The target is a DUF4314 domain-containing protein from Oscillospiraceae. Its site combines helices, strands and loops, with charged and nonpolar side chains close together, and the binder is a nanobody. All structures and binding outcomes here are computed rather than measured.

Target sequence: MNRMPSKEQVEYIRERYPAGTRVILHAMGDPQAPPPGTGGTVVYVDDAGQIGVRWDSGSSLALIPGVDSFSRESAQEKNKLRRPQGAER

Starting nanobody: QVQLVESGGGMVQPGGSLRLSCAASGFLFDELGMSWVRRAPGKGPEWVSTIDSIFNLTSYADSVKGRFTISRDNAKNTLYLQMNSLKPEDTALYYCARSLLPKGLEGLDHWGQGTQVTVSS

Modelled complex:
Amino acid sequence: MNRMPSKEQVEYIRERYPAGTRVILHAMGDPQAPPPGTGGTVVYVDDAGQIGVRWDSGSSLALIPGVDSFSRESAQEKNKLRRPQGAER
Amino acid sequence: QVQLVESGGGMVQPGGSLRLSCAASGFLFDELGMSWVRRAPGKGPEWVSTIDSIFNLTSYADSVKGRFTISRDNAKNTLYLQMNSLKPEDTALYYCARSLLPKGLEGLDHWGQGTQVTVSS
Repeated sequence: MNRMPSKEQVEYIRERYPAGTRVILHAMGDPQAPPPGTGGTVVYVDDAGQIGVRWDSGSSLALIPGVDSFSRESAQEKNKLRRPQGAER
Repeated sequence: QVQLVESGGGMVQPGGSLRLSCAASGFLFDELGMSWVRRAPGKGPEWVSTIDSIFNLTSYADSVKGRFTISRDNAKNTLYLQMNSLKPEDTALYYCARSLLPKGLEGLDHWGQGTQVTVSS
């Protein structure tokens, strides 16, 4: 099954995640992934539709739309997606 | 505050159809995946279907494939489940849930109150 996004899907990703967009990671299969809940800033979207991120943890692992689980962060959504009080750093 | 409100349940005969709706508010609906989960009498929860937020990729439990169709309308902040060819074993309380993962019960962080579906002669 072909999992690569089409050119139209790549352009959609670029429009949705311009450089500077804040994201929150929910799940990634990579063993070196930042913890769930880690924020990051979009740096680029490549021609394969992968999203280059500068994670607040220092990682630069890319996000793969349709494979990795993540969302865009806003001030209001950040507050609603926060972990319970005891989970904050 | 996140709210998920299900509707559209009812009584139908075997072979019938129902369309469930879930009205979402209190979050940016197009940012997160959404799931349907059901709880049959005397049983624990069973994941039914998930739709993601980016490409609307769908997944289904084997028990409902080919009969149920999940969809979403981001302009209306509404999730749907079209249920066709209903069977008595589909009788359950059906919940809408917000999904942080692409399938299953893990990662469901907010649930609605549910809408009852009863399939009986």

Numbering runs sequentially along each chain, not by an antibody scheme. Each mutant is compared with the parent sequence, the best design up to that point.

## Mutant 1: F55L

With F55L in CDR2, predicted binding improves. Leucine lies against target Gln9, Ile13 and Pro65, as phenylalanine does, but the pose shifts: binder Phe27 now meets target Asn79, and binder Leu28 meets target Ala75 and Lys78. The smaller nonpolar side chain may let CDR1 settle closer. F55L is carried forward.

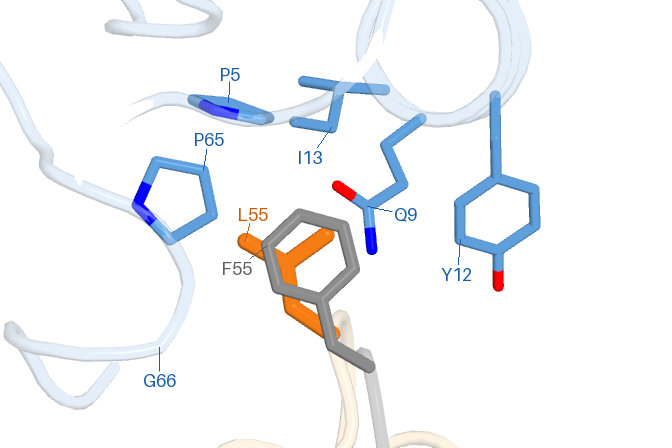
F55L near target Gln9, Ile13 and Pro65, with the old side chain gray, the new one orange and target residues blue. In every panel, a dashed line is a polar contact in that particular model; a bond that most other predictions lack is treated as absent in the text.

## Mutant 2: I54R

When I54R is present, the binder's hold is expected to loosen greatly. Binder Ile54 rests against target Tyr17, Pro65 and Phe70, whereas the mutant cannot be placed reliably. A long, charged side chain probably suits this cluster of rings poorly. Isoleucine stays.

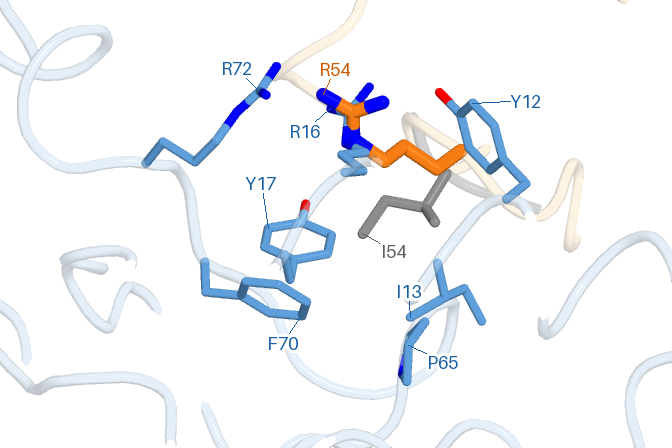
I54R laid onto the parent's pose, near target Tyr17, Pro65 and Phe70.

## Mutant 3: E31W

Relative to the parent sequence, E31W makes a far poorer predicted binder. Glu31 in CDR1 forms salt bridges with target Arg16 and Arg72 and a hydrogen bond to the latter's backbone. Tryptophan yields no dependable pose, plausibly because its bulky, neutral ring cannot replace those charge pairs. Glutamate stays.

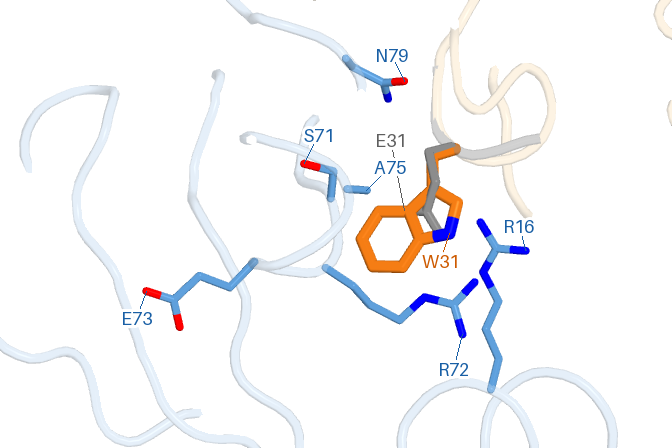
E31W laid onto the parent's pose, near target Arg16, Arg72 and Ala75.

## Mutant 4: L57W

For the L57W mutant, the modelled interface binds better. Leu57 in CDR2 touches only target Gly66, while tryptophan also spans Arg3, Met4 and Pro5. Binder Ile54 gains contact with target Arg16 too. The broad indole appears to bridge two target loop segments, and L57W joins the parent sequence.

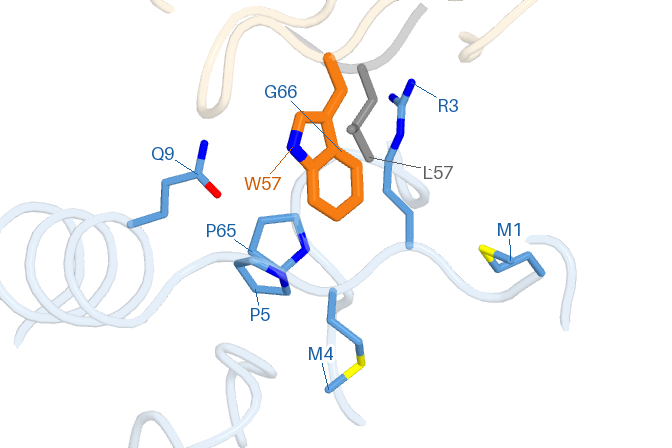
L57W near target Arg3, Met4, Pro5 and Gly66.

## Mutant 5: R98S

In predicted binding, R98S is far inferior to the parent sequence and is dropped. Arg98 in CDR3 hydrogen-bonds to the backbone of target Asn79; serine, presumably too short, makes no lasting contact. The pose shifts, separating binder Leu32 from target Asn79 and binder Trp57 from target Gly66.

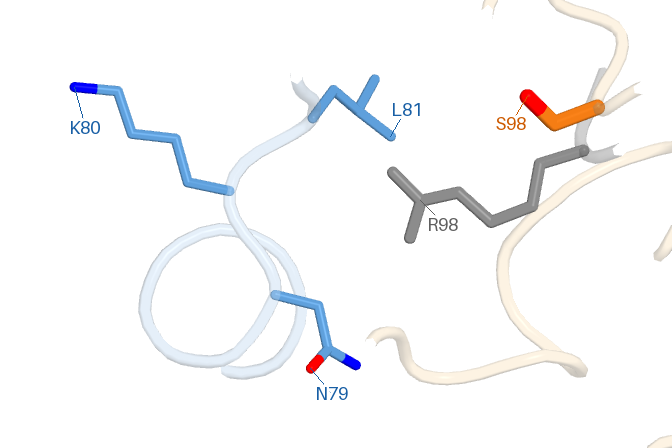
R98S near target Asn79, Lys80 and Leu81.

## Mutant 6: W57S

With W57S, computed binding suffers badly. Serine offers a hydrogen bond to target Arg3 in place of the indole's broad packing, apparently a poor exchange. The pose moves, and binder Leu32, Ile54 and Arg98 lose their respective contacts with target Leu81, Arg16 and Asn79. Tryptophan stays.

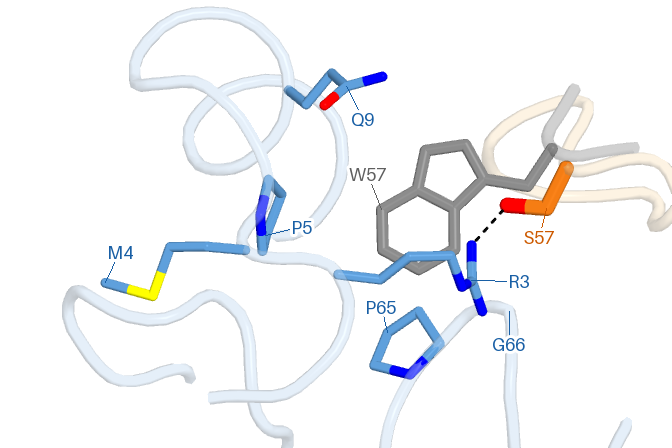
W57S near target Arg3, Met4, Pro5 and Gly66.

## Mutant 7: E31D

When E31D is present, the predicted hold loosens. Aspartate keeps the salt bridges to target Arg16 and Arg72, touches Ser71 and hydrogen-bonds to Asn79. However, it gives up the bond to the Arg72 backbone and packing against Arg72 and Ala75, and binder Leu32 and Ile54 also lose contacts. Reach seems to matter alongside charge. Glutamate stays.

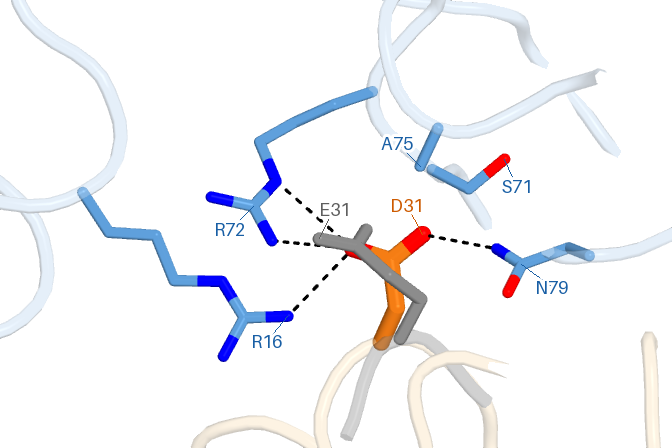
E31D near target Arg16, Ser71, Arg72 and Asn79.

## Mutant 8: L32P

Compared with the parent sequence, L32P gives a much poorer predicted binder and is discarded. Leu32 in CDR1 lies against target Asn79 and Leu81; with proline, no reliable pose emerges. Proline restricts the backbone and lacks an amide hydrogen, so it may distort the loop as well as remove packing.

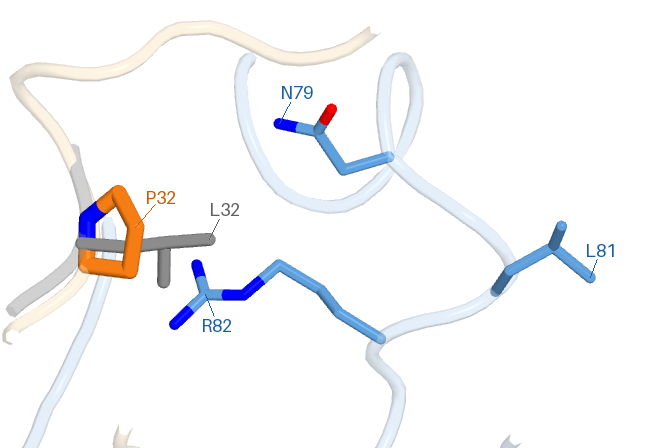
L32P near target Asn79, Leu81 and Arg82.

## Mutant 9: W57T

For the W57T mutant, the modelled interface binds worse. Threonine retains target Gly66 but loses Arg3, Met4 and Pro5, probably for lack of surface. Binder Phe27 also parts from target Asn79, and binder Ile54 from target Arg16. The parent sequence stands.

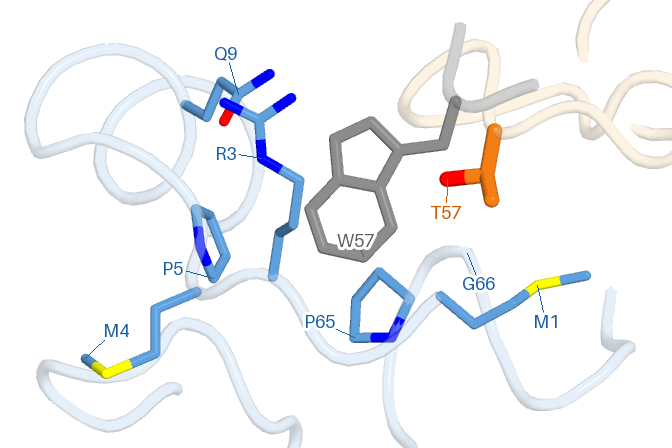
W57T near target Arg3, Met4, Pro5 and Gly66.

## Mutant 10: D52N

In computed binding, D52N falls far below the parent sequence. Asp52 in CDR2 sits against target Gly66, which asparagine only grazes, and binder Leu32 and Ile54 lose target Leu81 and Arg16, respectively. These modest changes do not explain so large an effect, though the carboxylate might help organize CDR2. Aspartate stays.

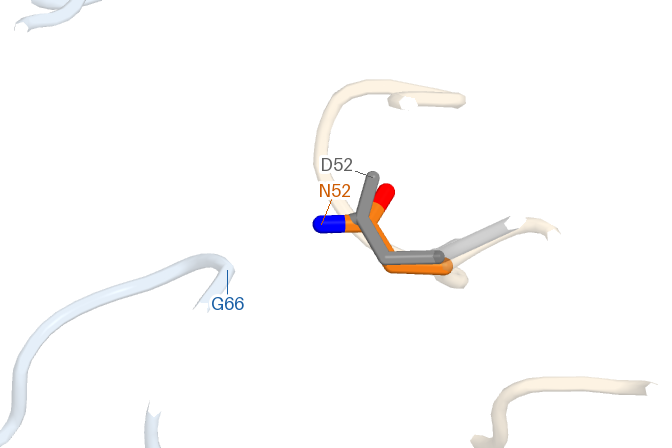
D52N near target Gly66.

## Mutant 11: F27V

With F27V in CDR1, predicted binding improves greatly. Phenylalanine touches target Asn79, while valine has no persistent partner on the target. As the pose shifts, binder Leu28 gains target Gln76 but loses Lys78 and a backbone hydrogen bond to Asn79. Binder Leu32 trades target Asn79 for His26, and binder Leu100 gains packing against target Ser69.

The benefit therefore seems indirect: removing the ring may let other side chains seat better. F27V is carried forward.

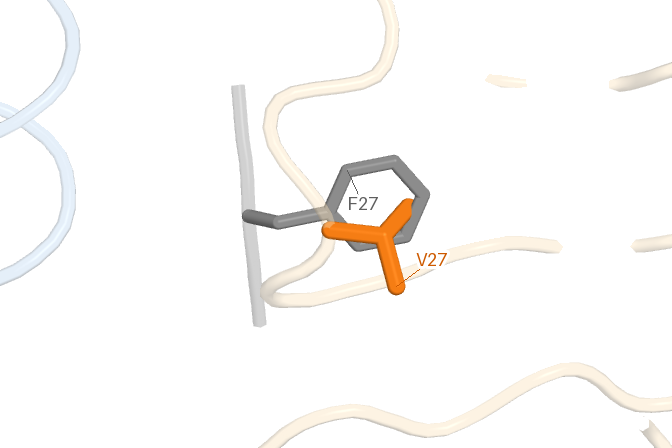
F27V with the old binder laid onto the new pose and no target residue near enough to draw.

## Mutant 12: E31Q

When E31Q is present, the hold is predicted to loosen sharply. Glutamine preserves contact with target Ser71 and the hydrogen bond to the Arg72 backbone, but loses the salt bridges to Arg16 and Arg72 and some packing. Since the side chain's shape scarcely changes, the missing charge is the likely cause. Glutamate stays.

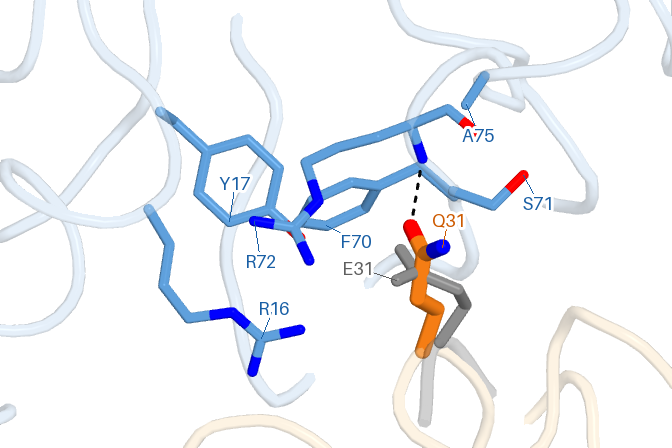
E31Q near target Arg16, Ser71, Arg72 and Ala75.

## Mutant 13: L100S

Relative to the parent sequence, L100S makes a far weaker predicted binder and is dropped. Leu100 in CDR3 covers target His26 and Ser69, whereas serine merely brushes Ala27 and Ser69, probably leaving a gap. Binder Ile54 also loses target Tyr12, and binder Pro102 loses target Val67.

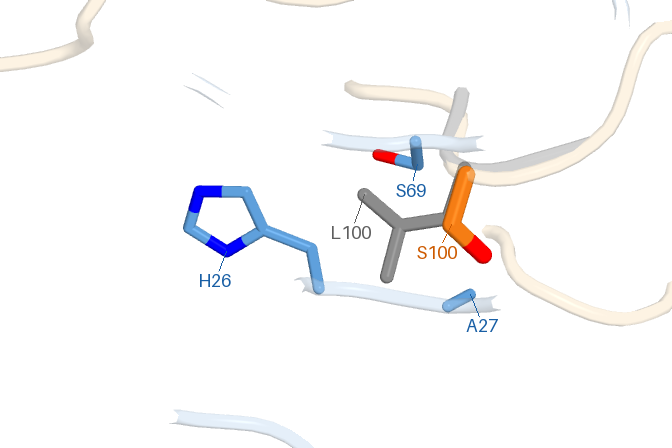
L100S near target His26, Ala27 and Ser69.

## Mutant 14: P102L

For the P102L mutant, the computed interface binds worse. Pro102 in CDR3 touches target Val67, and leucine reaches Gly66 as well, so contacts alone do not account for the decline. Proline's rigidity may help hold the loop in shape. The parent sequence stands.

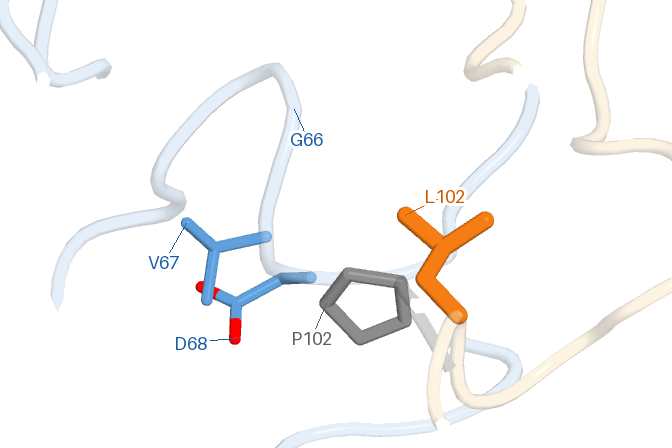
P102L near target Gly66, Val67 and Asp68.

## Mutant 15: L28Q

In predicted binding, L28Q is far inferior to the parent sequence. Binder Leu28 lies along a target helix at Ala75, Gln76 and Asn79, while glutamine only skims Arg72, Ser74 and Glu77. Binder Asp30 gains a salt bridge to target Arg72, but binder Glu31, Leu32 and Thr58 lose contacts. The helix face apparently prefers a nonpolar partner. Leucine stays.

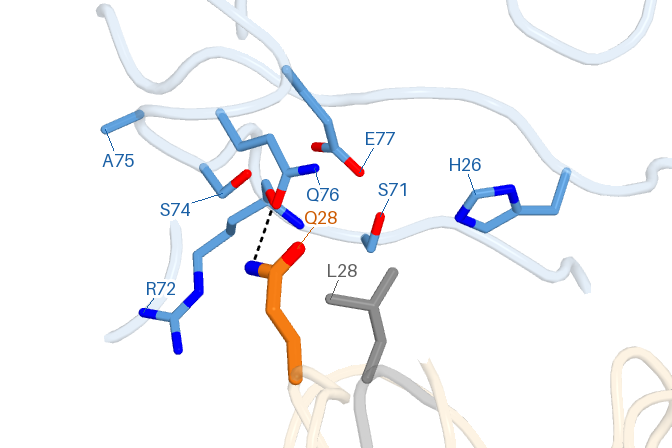
L28Q near target Arg72, Ser74, Ala75, Gln76 and Glu77.

## Mutant 16: L100H

With L100H, modelled binding is essentially unaffected. Histidine covers target His26 and Ser69 as leucine does, adding a hydrogen bond to Ser69. Set beside the serine mutant, this suggests that filling the space matters more than being strictly nonpolar. The parent sequence keeps leucine.

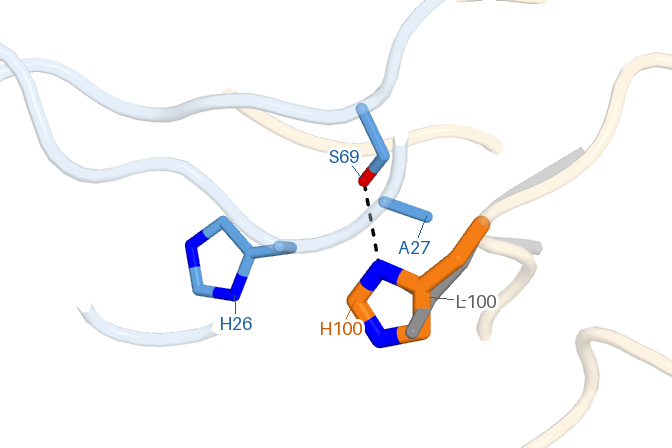
L100H near target His26, Ala27 and Ser69.

## Mutant 17: W57S

When W57S is placed in the parent sequence that now carries F27V, the predicted hold loosens. Tryptophan's packing against target Arg3, Met4 and Pro5 gives way to a glancing contact with Met1, again suggesting that this stretch needs a broad side chain. Tryptophan stays.

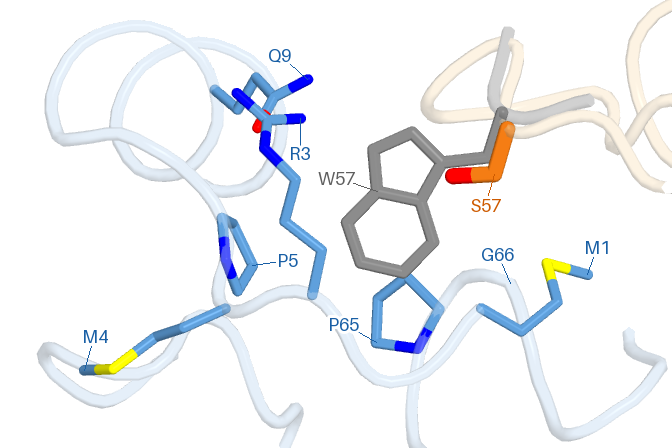
W57S near target Met1, Arg3, Met4 and Pro5.

## The resulting design

The best design is mutant 11, F27V+F55L+L57W relative to the start, and it is predicted to bind far better than the starting nanobody.

Final sequence: QVQLVESGGGMVQPGGSLRLSCAASGVLFDELGMSWVRRAPGKGPEWVSTIDSILNWTSYADSVKGRFTISRDNAKNTLYLQMNSLKPEDTALYYCARSLLPKGLEGLDHWGQGTQVTVSS

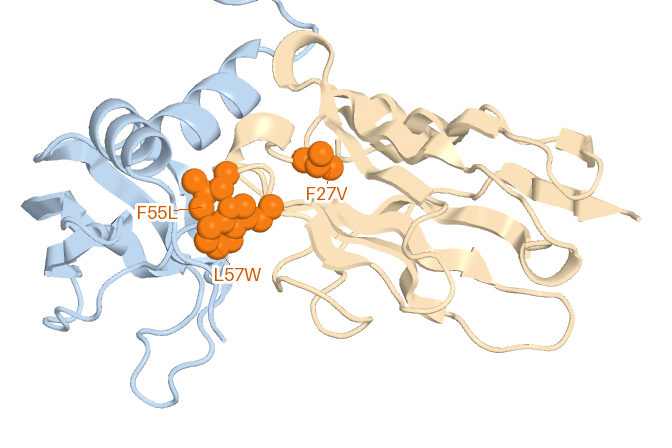
The final complex, with the target pale blue, the binder pale orange and the side chains of F27V+F55L+L57W as orange spheres.

The predictions favor glutamate at binder position 31, with both the charge and the reach to engage target Arg16 and Arg72. In CDR2 they favor a largely nonpolar surface: Ile54 against target Tyr12, Tyr17, Pro65 and Phe70, Leu55 against target Pro5, Gln9, Ile13 and Pro65, and Trp57 across target Arg3 to Pro5. Binder Leu28 suits the target helix around Ala75, while target His26 is met by binder Leu32 and by leucine or histidine at position 100. Valine is preferred to phenylalanine at binder position 27, and binder Asp52, Arg98 and Pro102 are worth keeping, although their roles may be partly indirect.

The same predictions argue against shortening or neutralizing binder Glu31, placing arginine at 54, glutamine at 28 or proline at 32, and shrinking 57 or 100 to a small polar residue. On this surface, a new hydrogen bond or salt bridge is not expected to repay the loss of well-fitted packing.